# Mutating a nanobody against an HMA domain-containing protein

The target was an HMA domain-containing protein from Coriobacteriia: MTVETLKVTGMHCPKCTARVEKAVGVLDGVMGVAADFEADKVELTYDGQPSTLAAVKAAIAAEDFVVEK

The starting nanobody, numbered sequentially along its chain, was: QVKLEESGGGLVQAGGSLRLSCAASERSDSISMAAWFRQAPGAEREFVAVINLDFGKTYYADSVKGRFTISRDNAKVTVYLQMNNLKREDTAVYFCAVREGRLFSTKPEDYDYWGQGTQVTVSS

Predicted structure:
């Protein structure tokens, strides 16, 4: 069980965070996800597999938001 | 304030099954995680299972994997724990708990609302 915080920009309303939470929350290996557009972050709880984290980042990018390093 | 009511506990022979229910007094969009914990006499509360109410994701303690199943109804008002192949070591008071927020936790101190508990006793 791993907690990760990602810096994500481009979210600017509750509909943006809802899209991220839905896109990420349905992924295999993701246990929970909370997006915060005021803090530019997405927090997640996942199985700790690098492939799961990569899928999370790809899903956020597919919603047209920017995952920062 | 959310009130939780457990039911379904009782006496069962080893190898048997029980289904626990946890009914919430109201729906709340801020509550995304529901869990079952248990406490045997003289022990600390032990994590059993958790479900993400929004997405249906589940996680189980190793001691119950493959035997217990946590689930919810479509309205997310009732959470269930199906317990199969029960063993004497499963004897405990079982508590349901819910927390605000969308992050998963196995720690009892992270849960905001608790039921009163229901006794499960497994006989030999």
């Amino acid at each position: 069980m791993t907690v990760e915080t990602l810096k994500v920009t481009g979210m600017h309303c509750p509909k943006c965070t809802a899209r991220v939470e839905k896109a990420v929350g349905v992924l295999d290996g993701v246990m929970g996800v909370a997006a915060d557009f005021e803090a530019d972050k997405v927090e997640l709880t996942y199985d700790g597999q690098p492939s799961t984290l990569a899928a999370v980042k790809a899903a956020i990018a597919a919603e047209d938001f920017v995952v920062e390093k | 304030q959310v009130k939780l009511e457990e039911s379904g506990g009782g006496l069962v022979q080893a190898g048997g099954s029980l289904r626990l229910s946890c009914a919430a007094s109201e729906r709340s969009d801020s509550i995304s995680m529901a869990a079952w914990f248990r406490q045997a006499p003289g022990a600390e509360r032990e994590f059993v299972a958790v479900i993400n109410l929004d997405f249906g994701k589940t996680y189980y303690a190793d001691s119950v994997k493959g035997r217990f199943t946590i689930s919810r109804d479509n309205a997310k008002v009732t959470v269930y724990l199906q317990m199969n192949n029960l063993k004497r070591e499963d004897t405990a008071v079982y508590f349901c708990a819910v927390r605000e927020g969308r992050l998963f936790s196995t720690k009892p101190e992270d849960y905001d609302y608790w039921g009163q508990g229901t006794q499960v006793t497994v006989s030999s």

All structures and outcomes here were computed, and none was measured experimentally.

## Design 1

The starting nanobody, which had no reliable docked position, was the first template. It received glutamine in place of Asn52 and leucine in place of Phe55 in CDR2, plus phenylalanine in place of Leu103 and isoleucine in place of Phe104 in CDR3. This variant was predicted to bind more weakly than the template. Its position was also uncertain, so no contacts explained the loss.

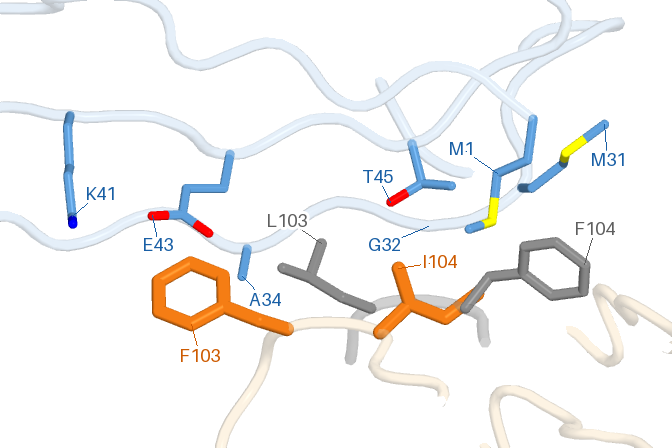
Mutations to Phe103 and Ile104 near target Met1, Met31, Glu43 and Thr45, with old side chains gray, new ones orange and target residues blue. Only one of the repeated predictions is pictured each time, with dashes for its possible hydrogen bonds; a bond that most other predictions lack is treated as absent in the text.

## Design 2

The same template took tyrosine in place of Phe55, glutamate in place of Lys57 and tyrosine in place of Phe104. Predicted binding deteriorated, again without a trustworthy interface to interpret.

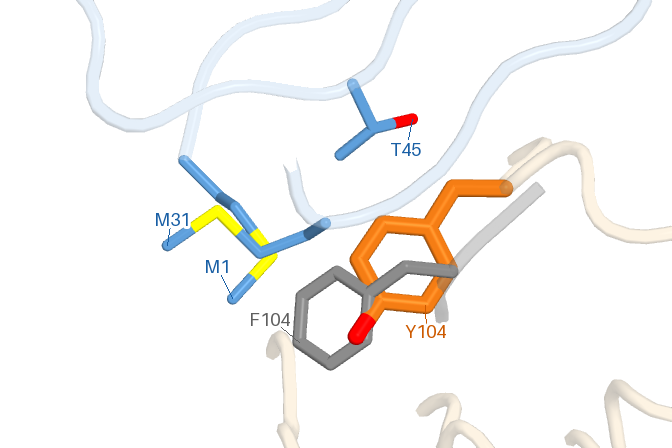
Tyrosine in place of Phe104, with target Met1, Met31 and Thr45.

## Design 3

Next came glutamine in place of Tyr59, phenylalanine in place of Leu103 and proline in place of Phe104. The computed effect was unfavorable for binding, and the docking remained unresolved.

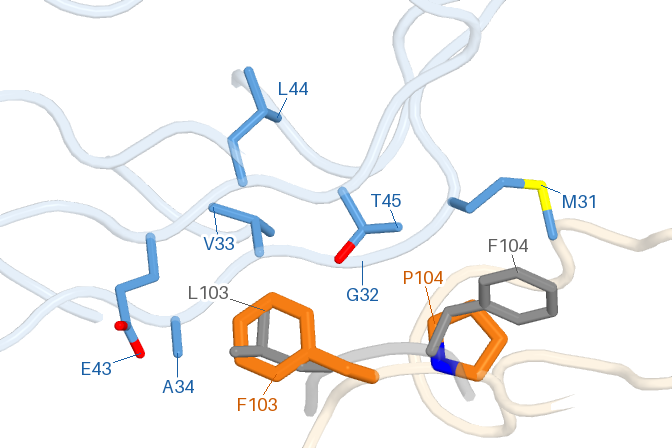
Mutations to Phe103 and Pro104, with target Met31 to Ala34 and Glu43 to Thr45.

## Design 4

Alanine in place of Phe104 was tried alone. The result was a large predicted gain, and this became the template. The nanobody now docked convincingly, with Ala104 resting against target Met1 and Met31 and its backbone hydrogen-bonding to target Thr45. A small side chain probably let CDR3 approach the target's strands more closely.

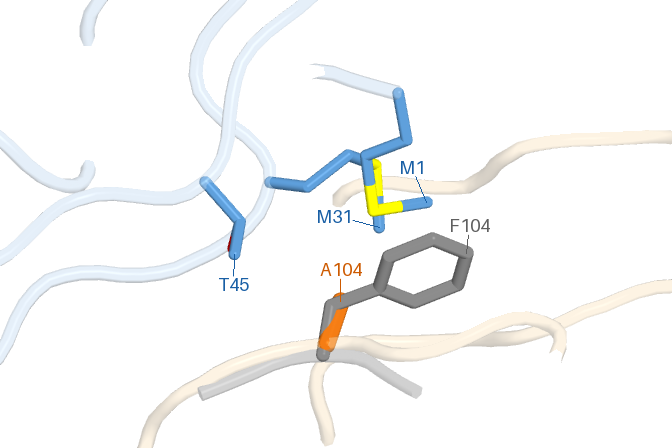
Alanine in place of Phe104, with target Met1, Met31 and Thr45.

## Design 5

Lysine went in place of Arg102, a CDR3 residue that formed a salt bridge with target Glu21 and a backbone-to-backbone hydrogen bond with target Val33. Predicted binding was essentially no different, so the template stayed. Lysine kept both interactions and also touched target Ala34, while binder Lys57 lost a hydrogen bond to target Leu27. Either positive side chain apparently suited Glu21.

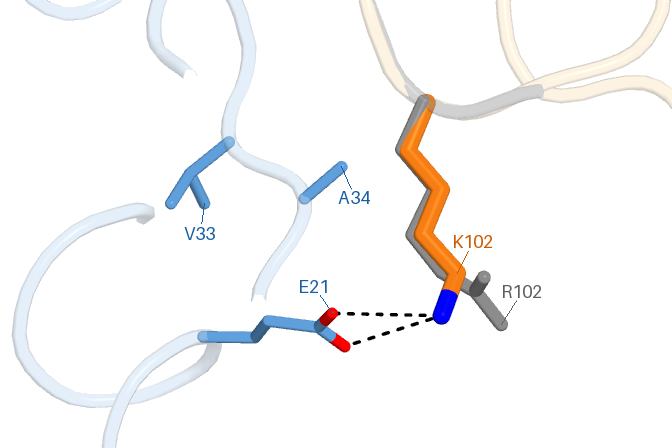
Lysine in place of Arg102, with target Glu21, Val33 and Ala34.

## Design 6

Lysine in place of Arg102 returned with two CDR1 mutations: asparagine in place of Ser32, which had no lasting target contact, and phenylalanine in place of Met33, which grazed target Met31 and Gly32.

Predicted binding improved, and all three were carried forward. Lys102 behaved as before, and binder Thr106 gained contact with target Met1. Since lysine alone had been neutral, the CDR1 pair probably contributed, though their nearly unchanged contacts did not show how.

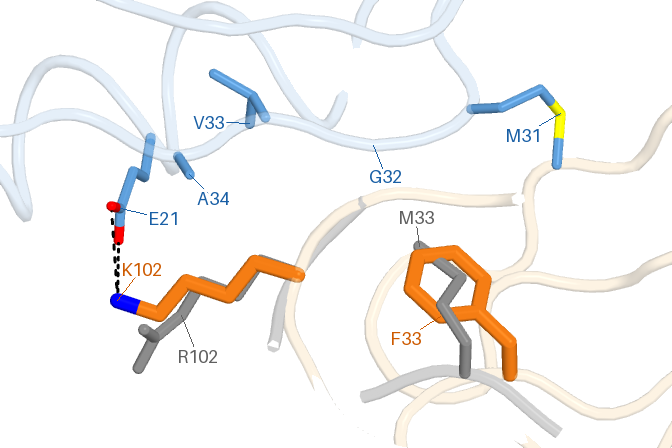
Mutations to Lys102 and Phe33, with target Glu21 and Met31 to Ala34.

## Design 7

This design put tyrosine in place of both Phe33 and Phe55, threonine in place of Lys57 and glycine in place of Tyr59. Phe33 had brushed target Met31, and Phe55 had covered the target's helix at Lys22, Gly25 and Val26. Lys57 had bonded to target Val26 and Asp28, and Tyr59 had lain against target Met1 and Met31.

The computed effect was strongly unfavorable, and reliable docking vanished. Altering so much of CDR2 may have removed several supports at once.

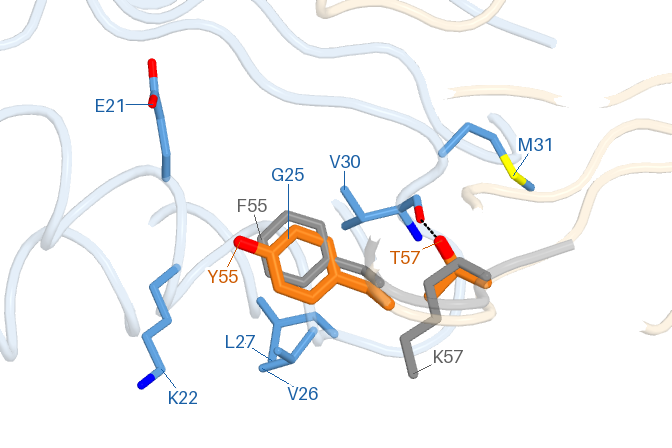
Mutations to Thr57 and Tyr55, with target Lys22, Gly25, Val26 and Leu27.

## Design 8

The mutations were aspartate in place of Ser28 (CDR1), lysine in place of Asp54, aspartate in place of Tyr59 (both CDR2) and asparagine in place of Gly101 (CDR3). Only Tyr59 had steadily contacted the target, touching Met1 and Met31 and hydrogen-bonding to the Met1 backbone.

The result was a predicted gain, making this the template. Asp59 kept both methionine contacts without the hydrogen bond, and the other three still made no steady contact. Binder Phe33 settled against target Met31, and binder Lys57 traded its Asp28 salt bridge for hydrogen bonds to the backbone of target Gly25 and Leu27. Binder Leu103 and Thr106 each lost a contact. The reseating of Lys57 may have helped, but no single mutation could be credited.

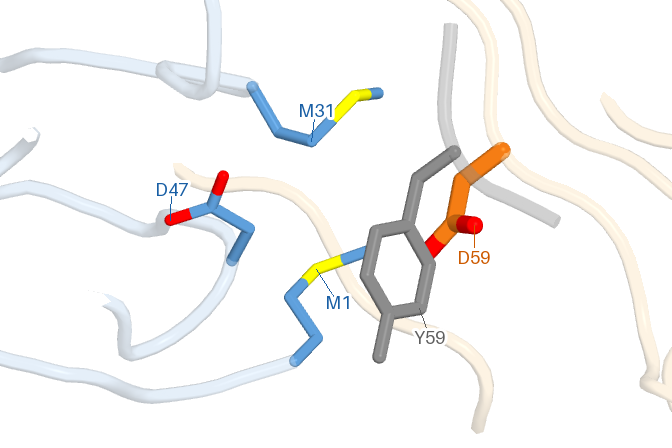
Aspartate in place of Tyr59, with target Met1, Met31 and Asp47.

## Design 9

Glutamate went in place of Lys57, asparagine in place of Asp59, arginine in place of Ser105 and proline in place of Thr106. Lys57 had hydrogen-bonded to the backbone of target Gly25, Val26 and Leu27, Asp59 had touched both target methionines, and the CDR3 pair had skimmed target Met1.

This variant was predicted to bind far more weakly, with no dependable docking. Glutamate was one plausible cause, since it cannot donate hydrogen bonds to the carbonyl oxygens exposed at a helix's end.

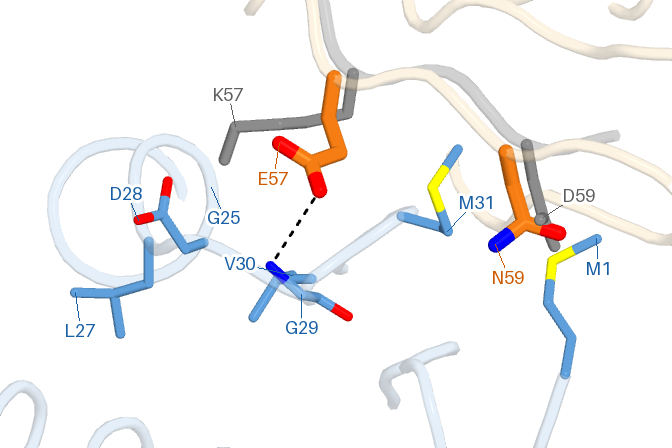
Mutations to Glu57 and Asn59, with target Met1, Gly25, Leu27, Asp28 and Met31.

## Design 10

This design had tyrosine in place of Phe55, histidine in place of Leu103, valine in place of Ala104 and asparagine in place of Thr106. On the target, Phe55 had met the helix, Leu103 had nestled among Val33, Ala34, Glu43 and Leu44, Ala104 had adjoined Met1, Met31 and Thr45, and Thr106 had grazed Met1.

Predicted binding deteriorated sharply, and the docking became uncertain. Added polarity at 103 and branching at 104 could both have disturbed CDR3's fit, but neither was isolated.

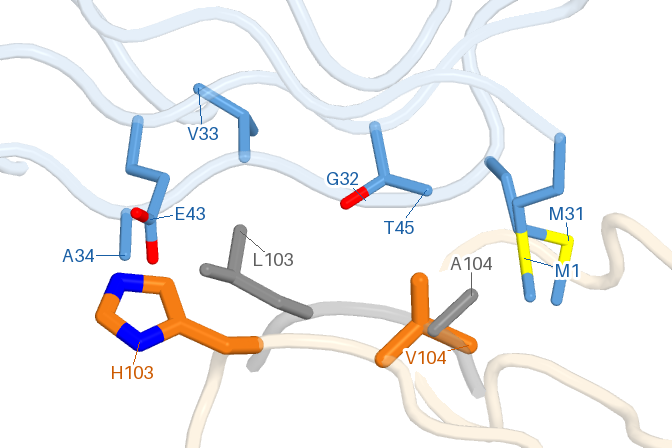
Mutations to His103 and Val104, with target Met31, Val33, Ala34, Glu43 and Thr45.

## Design 11

Isoleucine went in place of Phe33, whose ring lay against target Met31. The computed effect was unfavorable for binding. Isoleucine hardly reached Met31. Binder Lys102 lost its backbone bond to target Val33, and binder Lys57 exchanged its Gly25 bond for the Asp28 salt bridge. The longer, flat ring probably fitted the methionine better.

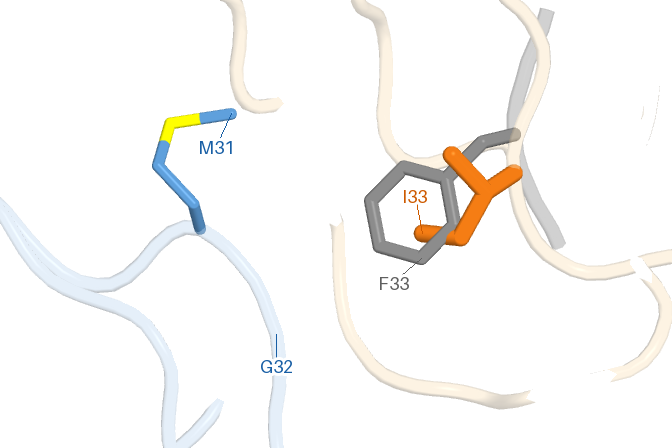
Isoleucine in place of Phe33, with target Met31 and Gly32.

## Design 12

Tyrosine went in place of Ala104, beside target Met1, Met31 and Thr45. The result was a predicted loss. Tyrosine kept those contacts and the backbone bond to Thr45, but binder Asp59 lost target Met1, and binder Lys57 shifted a hydrogen bond from target Val26 to Val30. The ring apparently fitted at the cost of nudging CDR2, consistent with alanine's earlier advantage over phenylalanine.

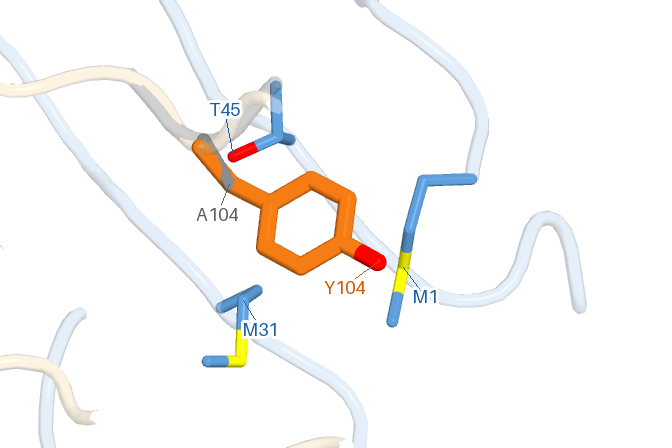
Tyrosine in place of Ala104, with target Met1, Met31 and Thr45.

## Design 13

Phenylalanine went in place of Leu103, which sat across two target strands at Val33, Ala34, Glu43 and Leu44. This variant was predicted to be a much weaker binder. The ring kept only Glu43 and reached target Val3 instead, while binder Lys102 lost its backbone bond to Val33. Phenylalanine was probably too bulky for leucine's seat and displaced the loop.

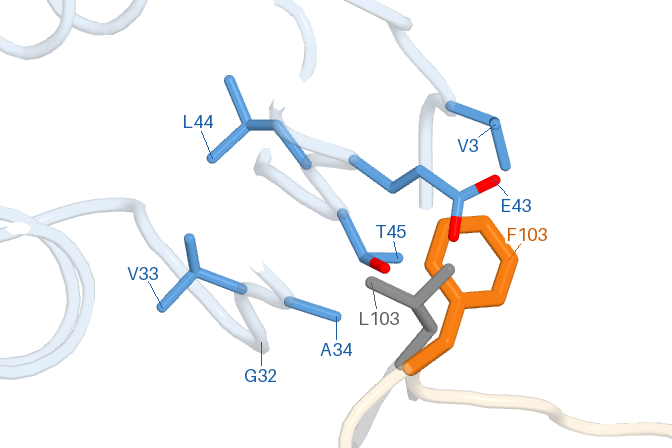
Phenylalanine in place of Leu103, with target Val3, Val33, Ala34, Glu43 and Leu44.

## Design 14

Tyrosine went in place of Phe33, arginine in place of Asn52 and valine in place of Phe55. Phe33 had touched target Met31, Asn52 had hydrogen-bonded to its backbone, and Phe55 had covered the helix.

Predicted binding deteriorated greatly. Tyr33 and Arg52 both touched and hydrogen-bonded to Met31, but Val55 lost steady contact with the target, and binder Lys102 lost its Val33 bond. Uncovering the helix or crowding Met31 could each have contributed.

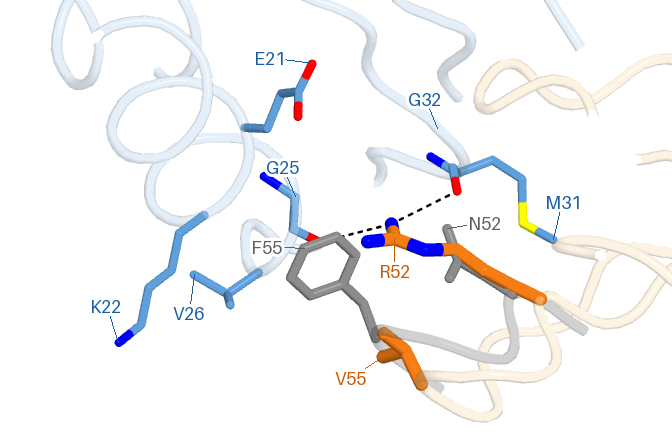
Mutations to Arg52 and Val55, with target Lys22, Gly25, Val26 and Met31.

## Design 15

Isoleucine alone went in place of Phe55, which spanned target Lys22, Gly25 and Val26. The computed effect was unfavorable for binding. Isoleucine reached only Gly25, and binder Lys57 moved a hydrogen bond from target Val26 to Val30. Glycine leaves a flat patch on a helix, which a ring probably covered better than a branched side chain.

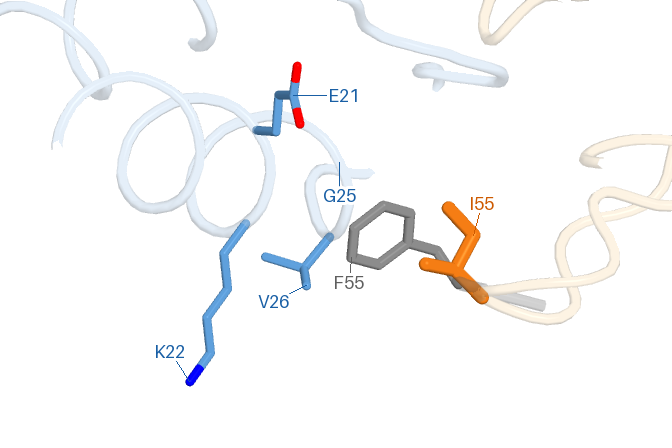
Isoleucine in place of Phe55, with target Lys22, Gly25 and Val26.

## Design 16

Aspartate went in place of Phe55, glutamate in place of Asp59, valine in place of Leu103 and tryptophan in place of Ala104. The old residues had contacted the target's helix, both methionines and the strands. The result was a large predicted loss, with no credible docking. Charge at 55 and bulk at 104 were likely liabilities, though the four effects could not be separated.

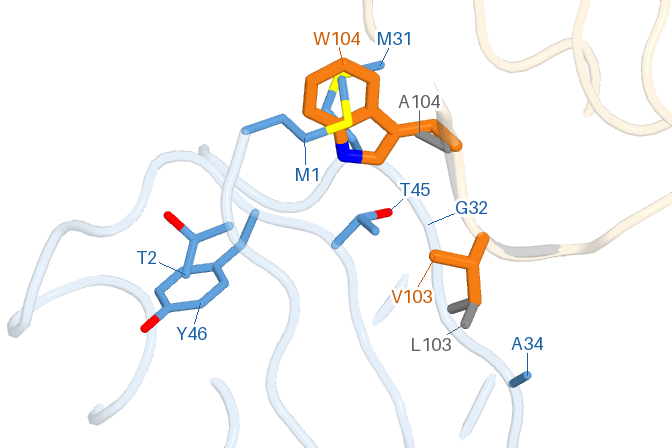
Mutations to Val103 and Trp104, overlaid on the template's pose, with target Met1, Met31, Ala34 and Thr45.

## Design 17

Isoleucine went in place of Thr58, a CDR2 residue that only skimmed target Met31. Predicted binding was about the same, and the template stayed. Isoleucine also just brushed Met31, while binder Asp59 lost target Met1. This side chain seemed too peripheral to matter much.

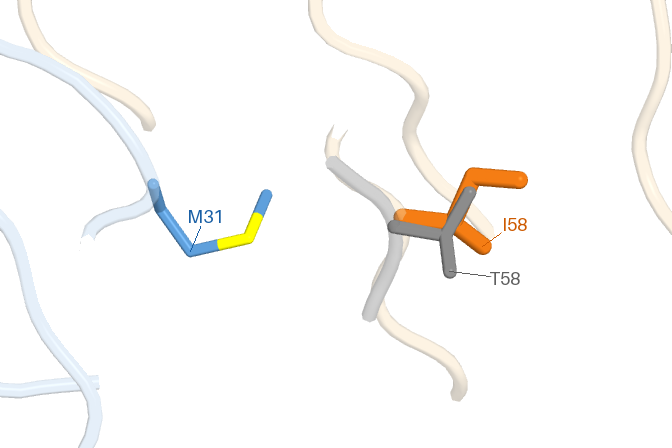
Isoleucine in place of Thr58, with target Met31.

## What this target wants from a binder

Design 8 was the best overall, with far better predicted binding than the start. It carried Asp28, Asn32, Phe33, Lys54, Asp59, Asn101, Lys102 and Ala104.

Its sequence was: QVKLEESGGGLVQAGGSLRLSCAASERDDSINFAAWFRQAPGAEREFVAVINLKFGKTDYADSVKGRFTISRDNAKVTVYLQMNNLKREDTAVYFCAVRENKLASTKPEDYDYWGQGTQVTVSS

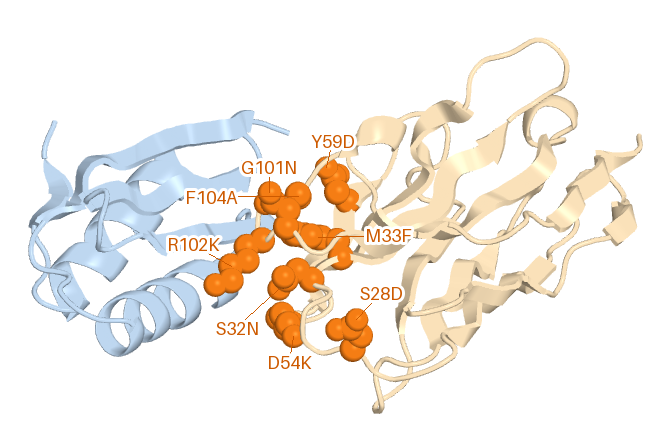
The final complex, with the target pale blue, the binder pale orange and side chains that differ from the start as orange spheres.

In the binder's CDR3, the predictions favored a positive charge at 102 for target Glu21, leucine at 103 across the strands, and a small residue at 104 beside target Met1, Met31 and Thr45. In CDR1 and CDR2, they favored phenylalanine at 33 against target Met31 and at 55 over the helix. Binder Lys57 bonded to the backbone at the helix's end, Asn52 bonded to the Met31 backbone, and Asp59 touched both methionines, although none of these three was tested alone.

The predictions argued against rings at 103 or 104 and against isoleucine at 33 or 55. Designs that replaced Lys57 or put tyrosine at 55 also fared worse, but always alongside other mutations.